Scientist: A tryptophan flanked by arginines marks this site on L-rhamnose 1-epimerase from Bacteroidota, and the binder is a 64-residue minibinder with two helices joined by a loop.

The target: MKRVGMVTGIRPEKIAYYKELHAATWQGVLKKIHEANIRNYTIYLKQIDTAYYLFSHYEYIGTDYESDMKKIAADSVTQRWWRETAPCQLPLPEAAAKGETWTAMEEVFHAD

The starting binder: SKMTKEEIEKLIDEAYEKYFDKLDEYFEENGDDDNDETIEYVMKVTSNFMAARPRALLLLAAQQ

Predicted complex (target, then binder):
């Protein structure tokens, strides 16, 4: 099992829409997340100074993470979902330099 | 020569629209199968989208 923690920024004017989307996440998106061996997926919102951030965590229980992530990306329902969510987000400079949305965080503690 | 926040946001929105329209065209013509050919196409289109322009625009907006 792999634990994944990530952070990205969010446009303040898009926060309400982002929350609305996730209050009723599309069933096809949830299905693909589950099929990709992702479990216990949580996203937190926090303001730090004048900026807003999304902090996510999930558990990956599969055997080939890269392959599972590529299959998610190839799914049309997931891509239509990302069409709604991606413009809300503001990648941190590290992720933006790679053309990515989320920045991986270092795990420093875990207890069962 | 300094772009306004609105101008930067418009360029970012146009880049996302172009990217997602291109993927939608593929899915409309080829279906929703997550086979190797679909994965390869999505990775190619995403790589083009990840190249410089949207990334640079997001960096400029973050520096404003």
């Amino acid at each position: 099992m792999k634990r994944v923690g990530m952070v990205t920024g969010i446009r303040p004017e898009k926060i309400a829409y982002y929350k609305e989307l996730h209050a009723a996440t599309w069933q096809g998106v949830l299905k693909k997340i589950h099929e990709a061996n992702i479990r216990n997926y949580t996203i937190y919102l926090k303001q730090i100074d004048t900026a807003y951030y999304l902090f996510s965590h999930y558990e990956y229980i599969g055997t080939d993470y890269e392959s599972d992530m590529k299959k998610i990306a190839a799914d049309s329902v997931t891509q239509r979902w990302w069409r709604e969510t991606a413009p809300c987000q503001l990648p941190l400079p590290e992720a933006a330099a790679k053309g990515e949305t989320w920045t991986a965080m270092e795990e420093v503690f875990h207890a069962d | 020569s300094k772009m306004t926040k609105e101008e930067i946001e418009k360029l970012i929105d146009e880049a996302y629209e172009k990217y997602f329209d291109k993927l939608d065209e593929y899915f409309e013509e080829n279906g929703d199968d997550d086979n190797d050919e679909t994965i390869e196409y999505v990775m190619k289109v995403t790589s083009n989208f990840m190249a410089a322009r949207p990334r640079a625009l997001l960096l400029l907006a973050a520096q404003q």

Colleague: That tryptophan is the target's W82. All structures and binding effects here are model predictions, and experiments might disagree. Each mutant is compared with the template, the best binder so far.

Scientist: In the binder, loop residue D34 grazes target K32, while A52 and R55 in helix 2 have no steady contact. Should D34V/A52I/R55K keep, gain or lose binding?

Colleague: It is likely to lose a great deal. No reliable pose emerges, and the three mutations can't be separated here.

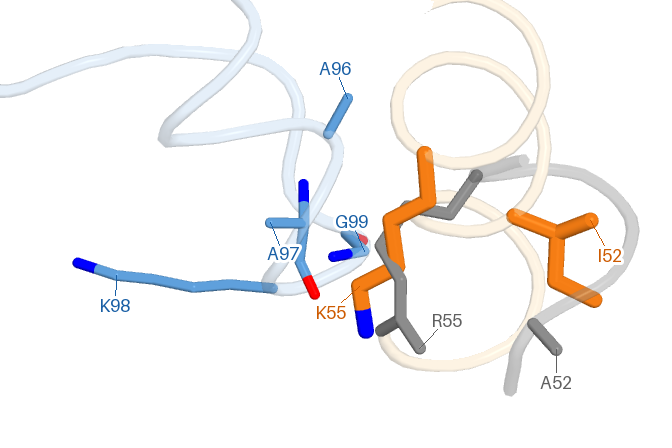
R55K and A52I are overlaid on the earlier pose near target A96 to G99, with old side chains gray, new ones orange and target residues blue. The close-ups each come from a single predicted structure, whose polar contacts are dashed; the discussion ignores those that don't recur across predictions.

Scientist: E17 brushes target R83, M43 rests on target K70, and M50 on target G99 and E100. Is E17W/M43Q/M50K a stronger binder?

Colleague: No, it is predicted to bind about as well. W17 and Q43 keep similar contacts, and K50 forms a salt bridge with E100. These positions seem tolerant, though the effects could cancel.

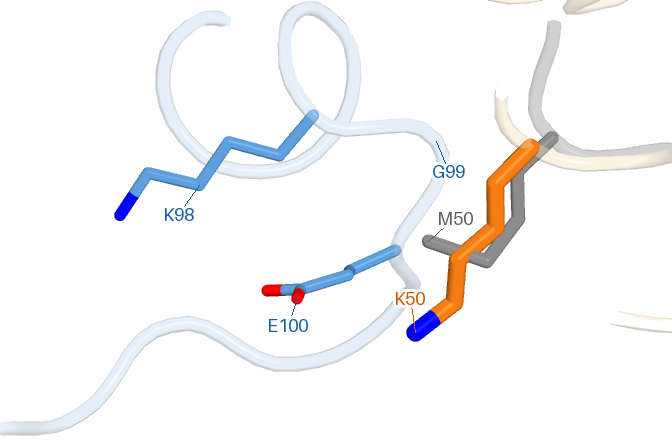
M50K is shown with target K98, G99 and E100.

Scientist: In helix 1, Y19 skims target Q79, F20 lies against target W82 and R83, and E28 has no regular partner. Does Y19A/F20E/E28D improve recognition?

Colleague: No, predicted recognition worsens sharply, with no dependable pose. Replacing the ring beside W82 with a charge is a plausible cause, but it isn't isolated.

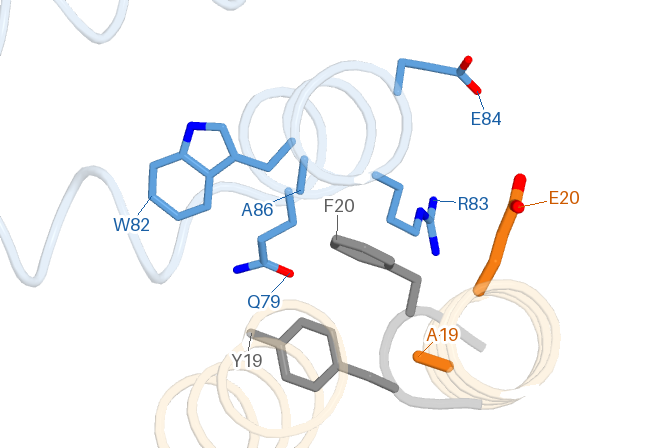
F20E and Y19A are shown near target Q79, W82 and R83.

Scientist: Y19K/V42Y/L59Y changes Y19 again, along with V42, which sits on target A73 and A74, and L59, which lacks steady contact. Would that make binding worse or better?

Colleague: Much worse, by prediction, and the pose is uncertain. Tyrosine may be too bulky at 42, although either other mutation could contribute.

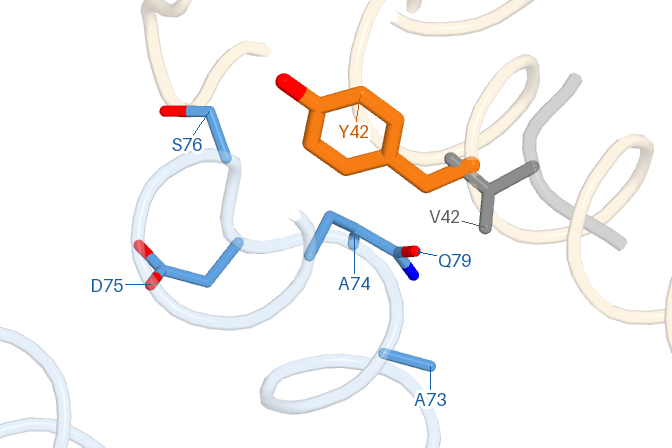
V42Y is shown with target A73, A74 and Q79.

Scientist: After D34V alone, replacing the aspartate that grazes target K32, how well does it bind?

Colleague: Probably far less well, with no trustworthy pose. So this mutation suffices to upset this template. That faint contact hardly explains it; perhaps aspartate helps shape the loop here.

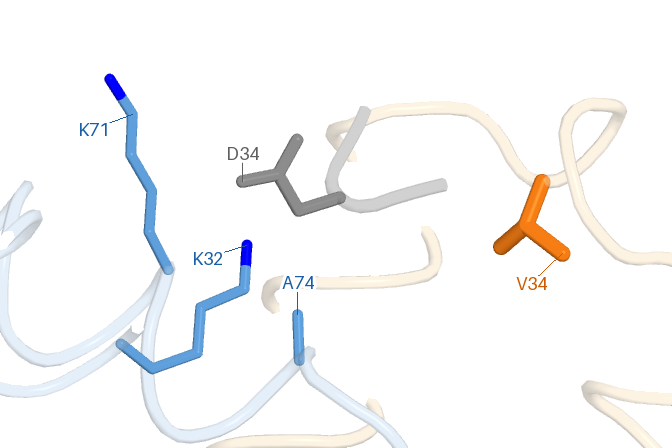
D34V is overlaid on the earlier pose beside target K32, K71 and A74.

Scientist: Y19 only skims target Q79. Is Y19H expected to keep, gain or lose binding?

Colleague: It is likely to keep it. H19 has no steady contact, while the binder's F20 gains a backbone hydrogen bond to target R83. The light touch on Q79 seems dispensable.

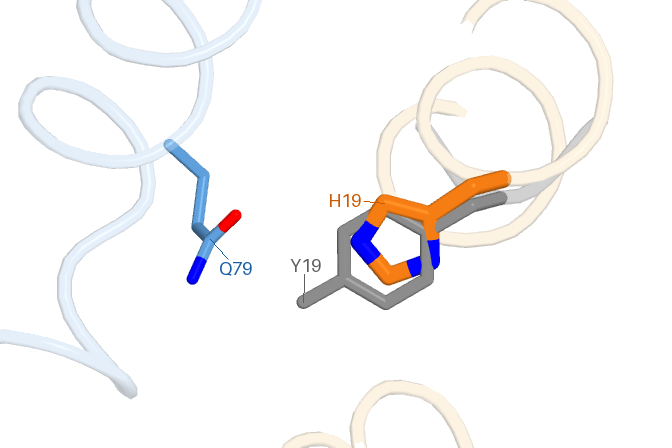
Y19H is shown beside target Q79.

Scientist: P54, in helix 2, makes no lasting contact with the target. Is P54G a stronger binder?

Colleague: Yes, it is predicted to be stronger, and becomes the template. G54 just reaches target A96. The binder's Y16 gains a hydrogen bond to the backbone of target A86, and its E9 no longer sits near the like charge of target E13. Proline disrupts helices, so removing it may let the binder settle better.

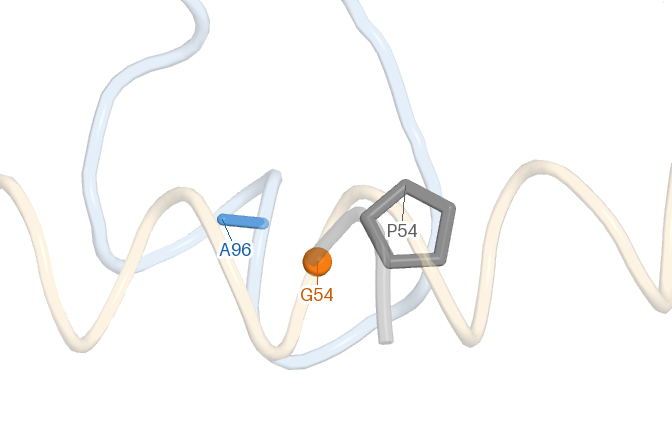
P54G is shown near target A96, with the old binder overlaid on the new pose.

Scientist: Y19V/F27L alters the tyrosine by target Q79 and the ring covering target A74, S76 and Q79. Does recognition improve?

Colleague: No, it is expected to worsen greatly, and no convincing pose appears. Leucine may cover that patch poorly, or valine may weaken helix 1.

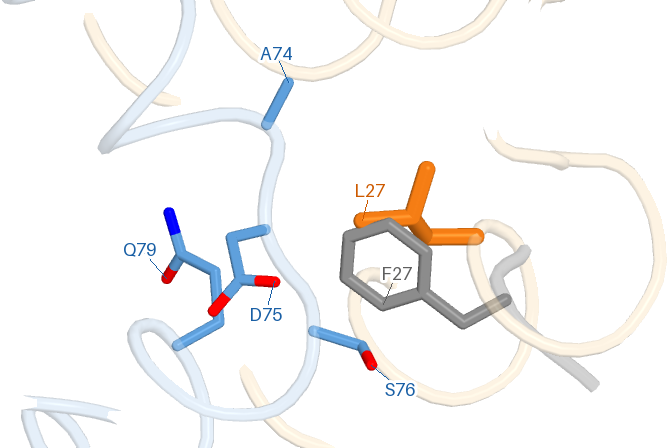
F27L is overlaid on the earlier pose near target A74, S76 and Q79.

Scientist: R53 hydrogen-bonds to target T101 and the backbone of target E100. Would R53V be worse or better?

Colleague: Worse, in the prediction. V53 has no steady contact, and the binder's Y16 loses its bond to target A86. New packing elsewhere doesn't compensate, suggesting that this target loop favors a long hydrogen-bond donor.

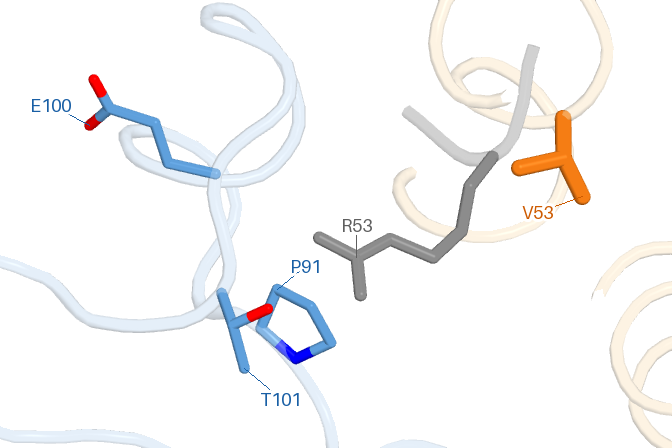
R53V is shown with target P91, E100 and T101.

Scientist: F20 lies on target W82 and R83, and L58 on target P93, A96 and A97. After F20L/L58Q, how well does it bind?

Colleague: Probably much less well, with no reliable pose. One mutation removes a ring and the other puts a polar group on a nonpolar patch; either could be responsible.

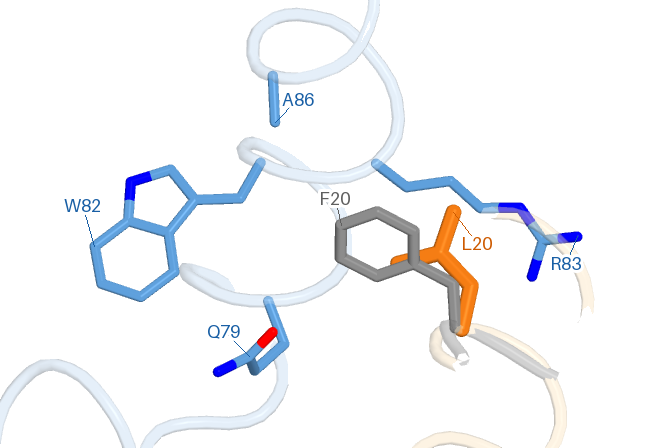
F20L is overlaid on the earlier pose near target W82 and R83.

Scientist: F27 covers target A74, S76 and Q79, while D32 hydrogen-bonds to target S76 near the like charge of target D75. What is expected of F27I/D32E?

Colleague: Likely a heavy loss of binding, with the pose unresolved. Again the ring at 27 goes along with something else, and a longer acid at 32 might fit S76 poorly.

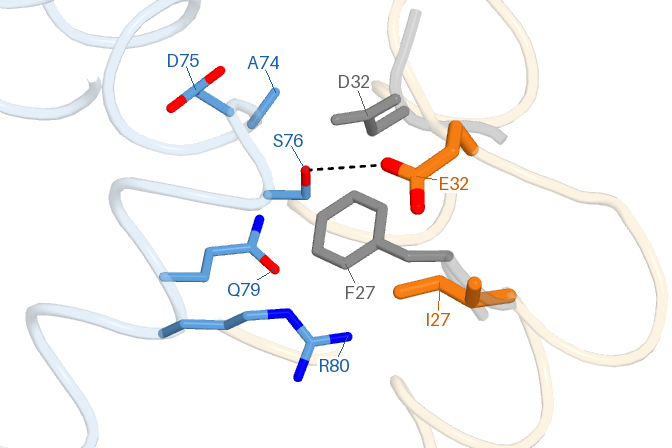
F27I and D32E are shown near target A74, D75, S76 and Q79.

Scientist: M43 rests on target K70, and M50 on target G99. Is M43T/M50N stronger?

Colleague: No, predicted binding is about the same. T43 only grazes K70, and N50 adds a hydrogen bond to the G99 backbone, while the binder's R53 loses its bond to target E100. Neither methionine appears essential.

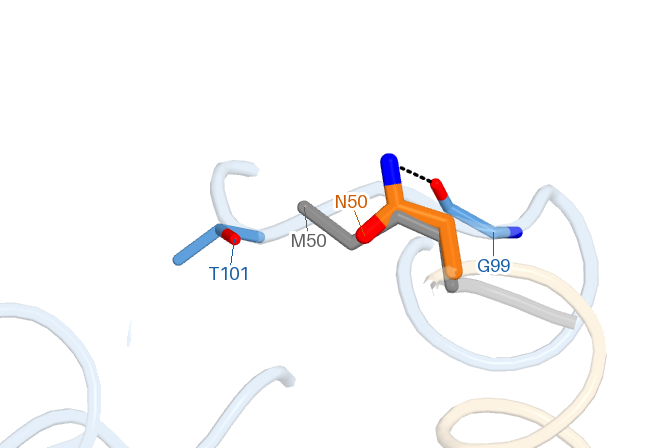
M50N is shown with target G99 and T101.

Scientist: D24 forms a salt bridge with target R83, and F27 lies over target A74, S76 and Q79. Does D24E/F27Y improve recognition?

Colleague: Yes, predicted recognition improves, and both mutations join the template. E24 pairs with target R80 instead. Y27 still packs against S76 and Q79 and hydrogen-bonds to the A74 backbone. A hydroxyl added to the ring plausibly suits this partly polar patch, but the longer acid may matter too.

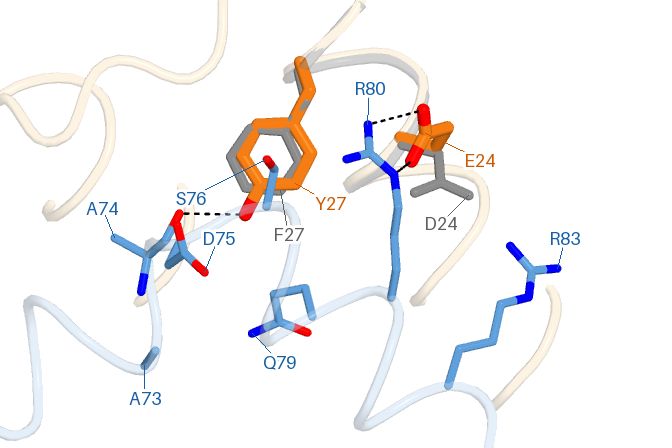
F27Y and D24E are shown with target A74, S76, Q79, R80 and R83.

Scientist: V42 sits against target A74. Would V42A be worse or better?

Colleague: Worse, as modelled. The pose shifts, A42 meets target Q79, and the binder's Y16 loses its hold on target A86. Valine's bulk probably helps seat the binder.

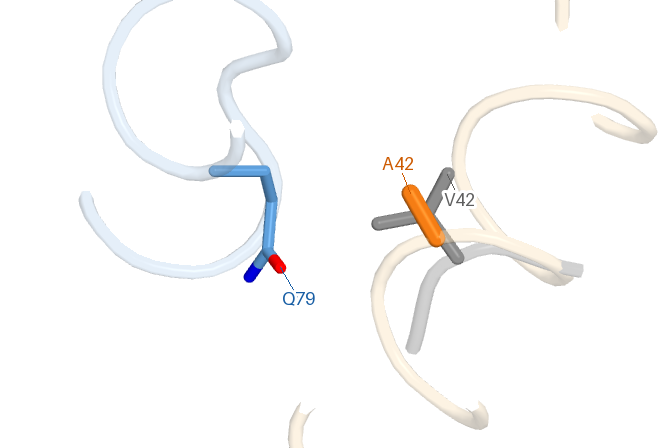
V42A is shown near target Q79, with the old binder overlaid on the new pose.

Scientist: Y16 lies on target A86 and P87 and hydrogen-bonds to the A86 backbone. After Y16P, how well does it bind?

Colleague: Probably far less well. P16 makes no steady contact, and the binder's R53 loses its bond to target E100. Proline removes both ring and hydroxyl, and may also distort helix 1.

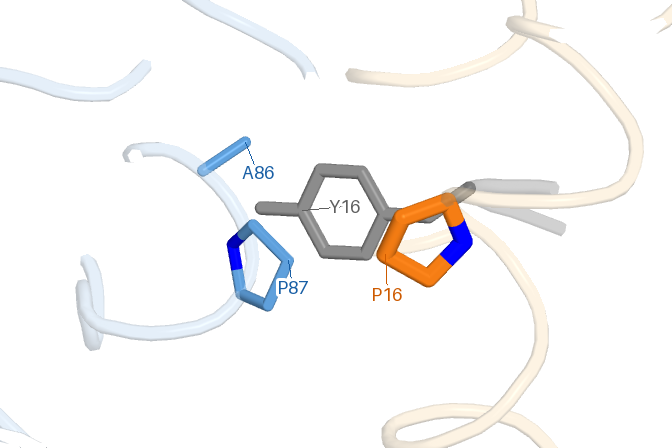
Y16P is shown with target A86 and P87.

Scientist: E24 pairs with target R80, R53 bonds to target E100 and T101, and G54 brushes target A96. Should E24Q/R53Q/G54V keep, gain or lose binding?

Colleague: It is likely to lose much of it, and no credible pose remains. Losing arginine at 53 fits the R53V result, but neutralizing 24 or crowding 54 could also hurt.

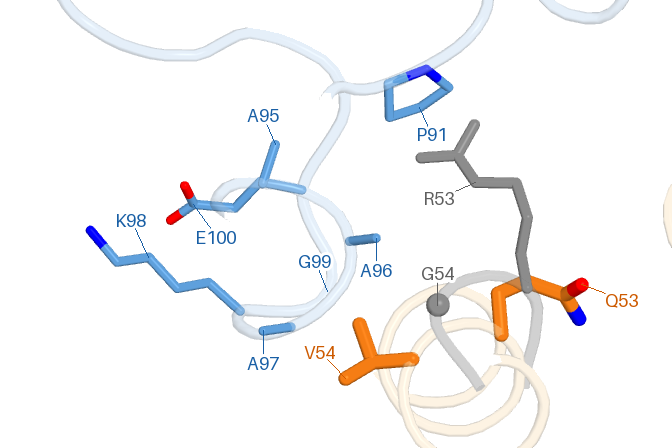
R53Q and G54V are overlaid on the earlier pose near target A96, E100 and P91.

Scientist: D13 forms a salt bridge with target R11, D34 now rests on target K71, and A61 has no steady partner. Is D13E/D34V/A61Y stronger?

Colleague: Yes, stronger by prediction, and all three enter the template. The binder's E13 lets go of R11, and its E9 takes over. V34 nestles against target K71, A74 and D75. Y61 packs against target P93 and hydrogen-bonds to the backbone of target P91, which plausibly extends the interface. D34V alone was very damaging in the starting binder, so either its surroundings now suit it or its companions outweigh it.

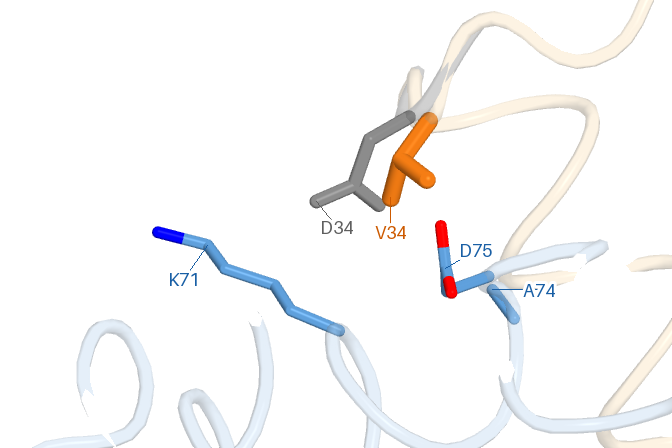
D34V is shown with target K71, A74 and D75.

Scientist: A51 just reaches target G99. Does A51L improve recognition?

Colleague: No, predicted recognition is essentially unaffected. L51 packs against G99, but extra contact there apparently adds little.

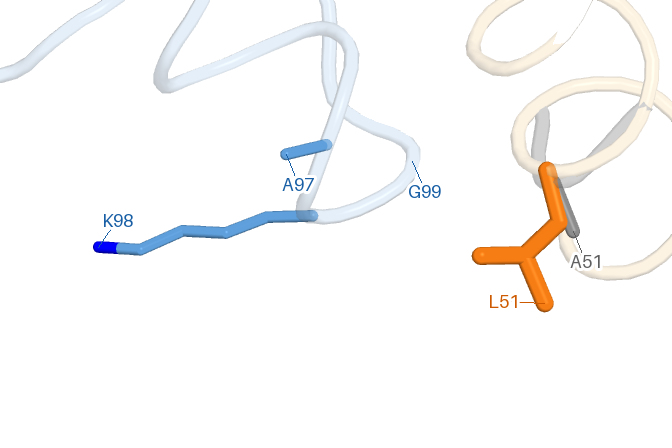
A51L is shown with target A97, K98 and G99.

Scientist: Y19 now hydrogen-bonds to target Q79, and M50 lies on target G99. Would Y19I/M50E be worse or better?

Colleague: Much worse, by prediction, with no dependable pose. Isoleucine can't make that hydrogen bond, and glutamate might be repelled by target E100, but neither is tested alone.

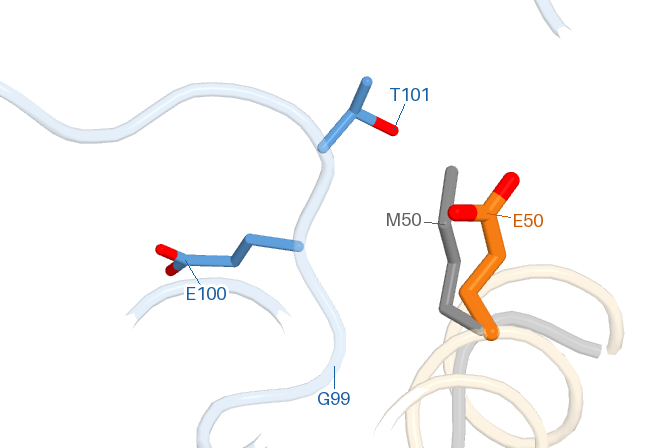
M50E is overlaid on the earlier pose near target G99, E100 and T101.

Scientist: Which design is best overall?

Colleague: The one carrying D13E/D24E/F27Y/D34V/P54G/A61Y. It is predicted to bind far better than the start, with a confidently modelled interface.

Its sequence: SKMTKEEIEKLIEEAYEKYFDKLEEYYEENGDDVNDETIEYVMKVTSNFMAARGRALLLLYAQQ

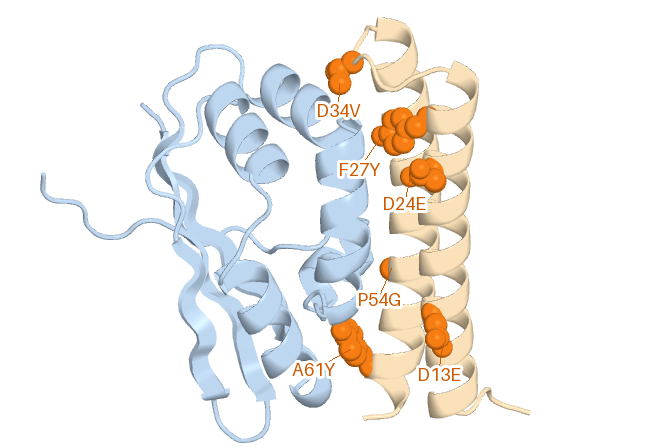
The whole final complex has the target in pale blue, the binder in pale orange and the changed side chains as orange spheres.

Scientist: What does this target want from a binder?

Colleague: On helix 1, the predictions favor aromatic rings: Y16 on target A86 and P87, F20 on target W82 and R83, and Y27 on target S76 and Q79. Acids at binder positions 9, 21 and 24 meet target R11, R83 and R80 respectively, and the loop's D32 bonds to target S76.

On helix 2, they favor valine at 42 against target A74 and arginine at 53 for target E100 and T101. The binder's L57, L58 and Y61 cover the nonpolar patch around target P91, P93 and A96. Positions 43 and 50 accept several polar replacements, and valine at 34 appears to depend on context.

They argue against proline at 16 or 54, alanine at 42 and valine at 53. Losing the ring at 19, 20 or 27, or placing an acid at 50, also looks risky, though that evidence comes only from combined mutations.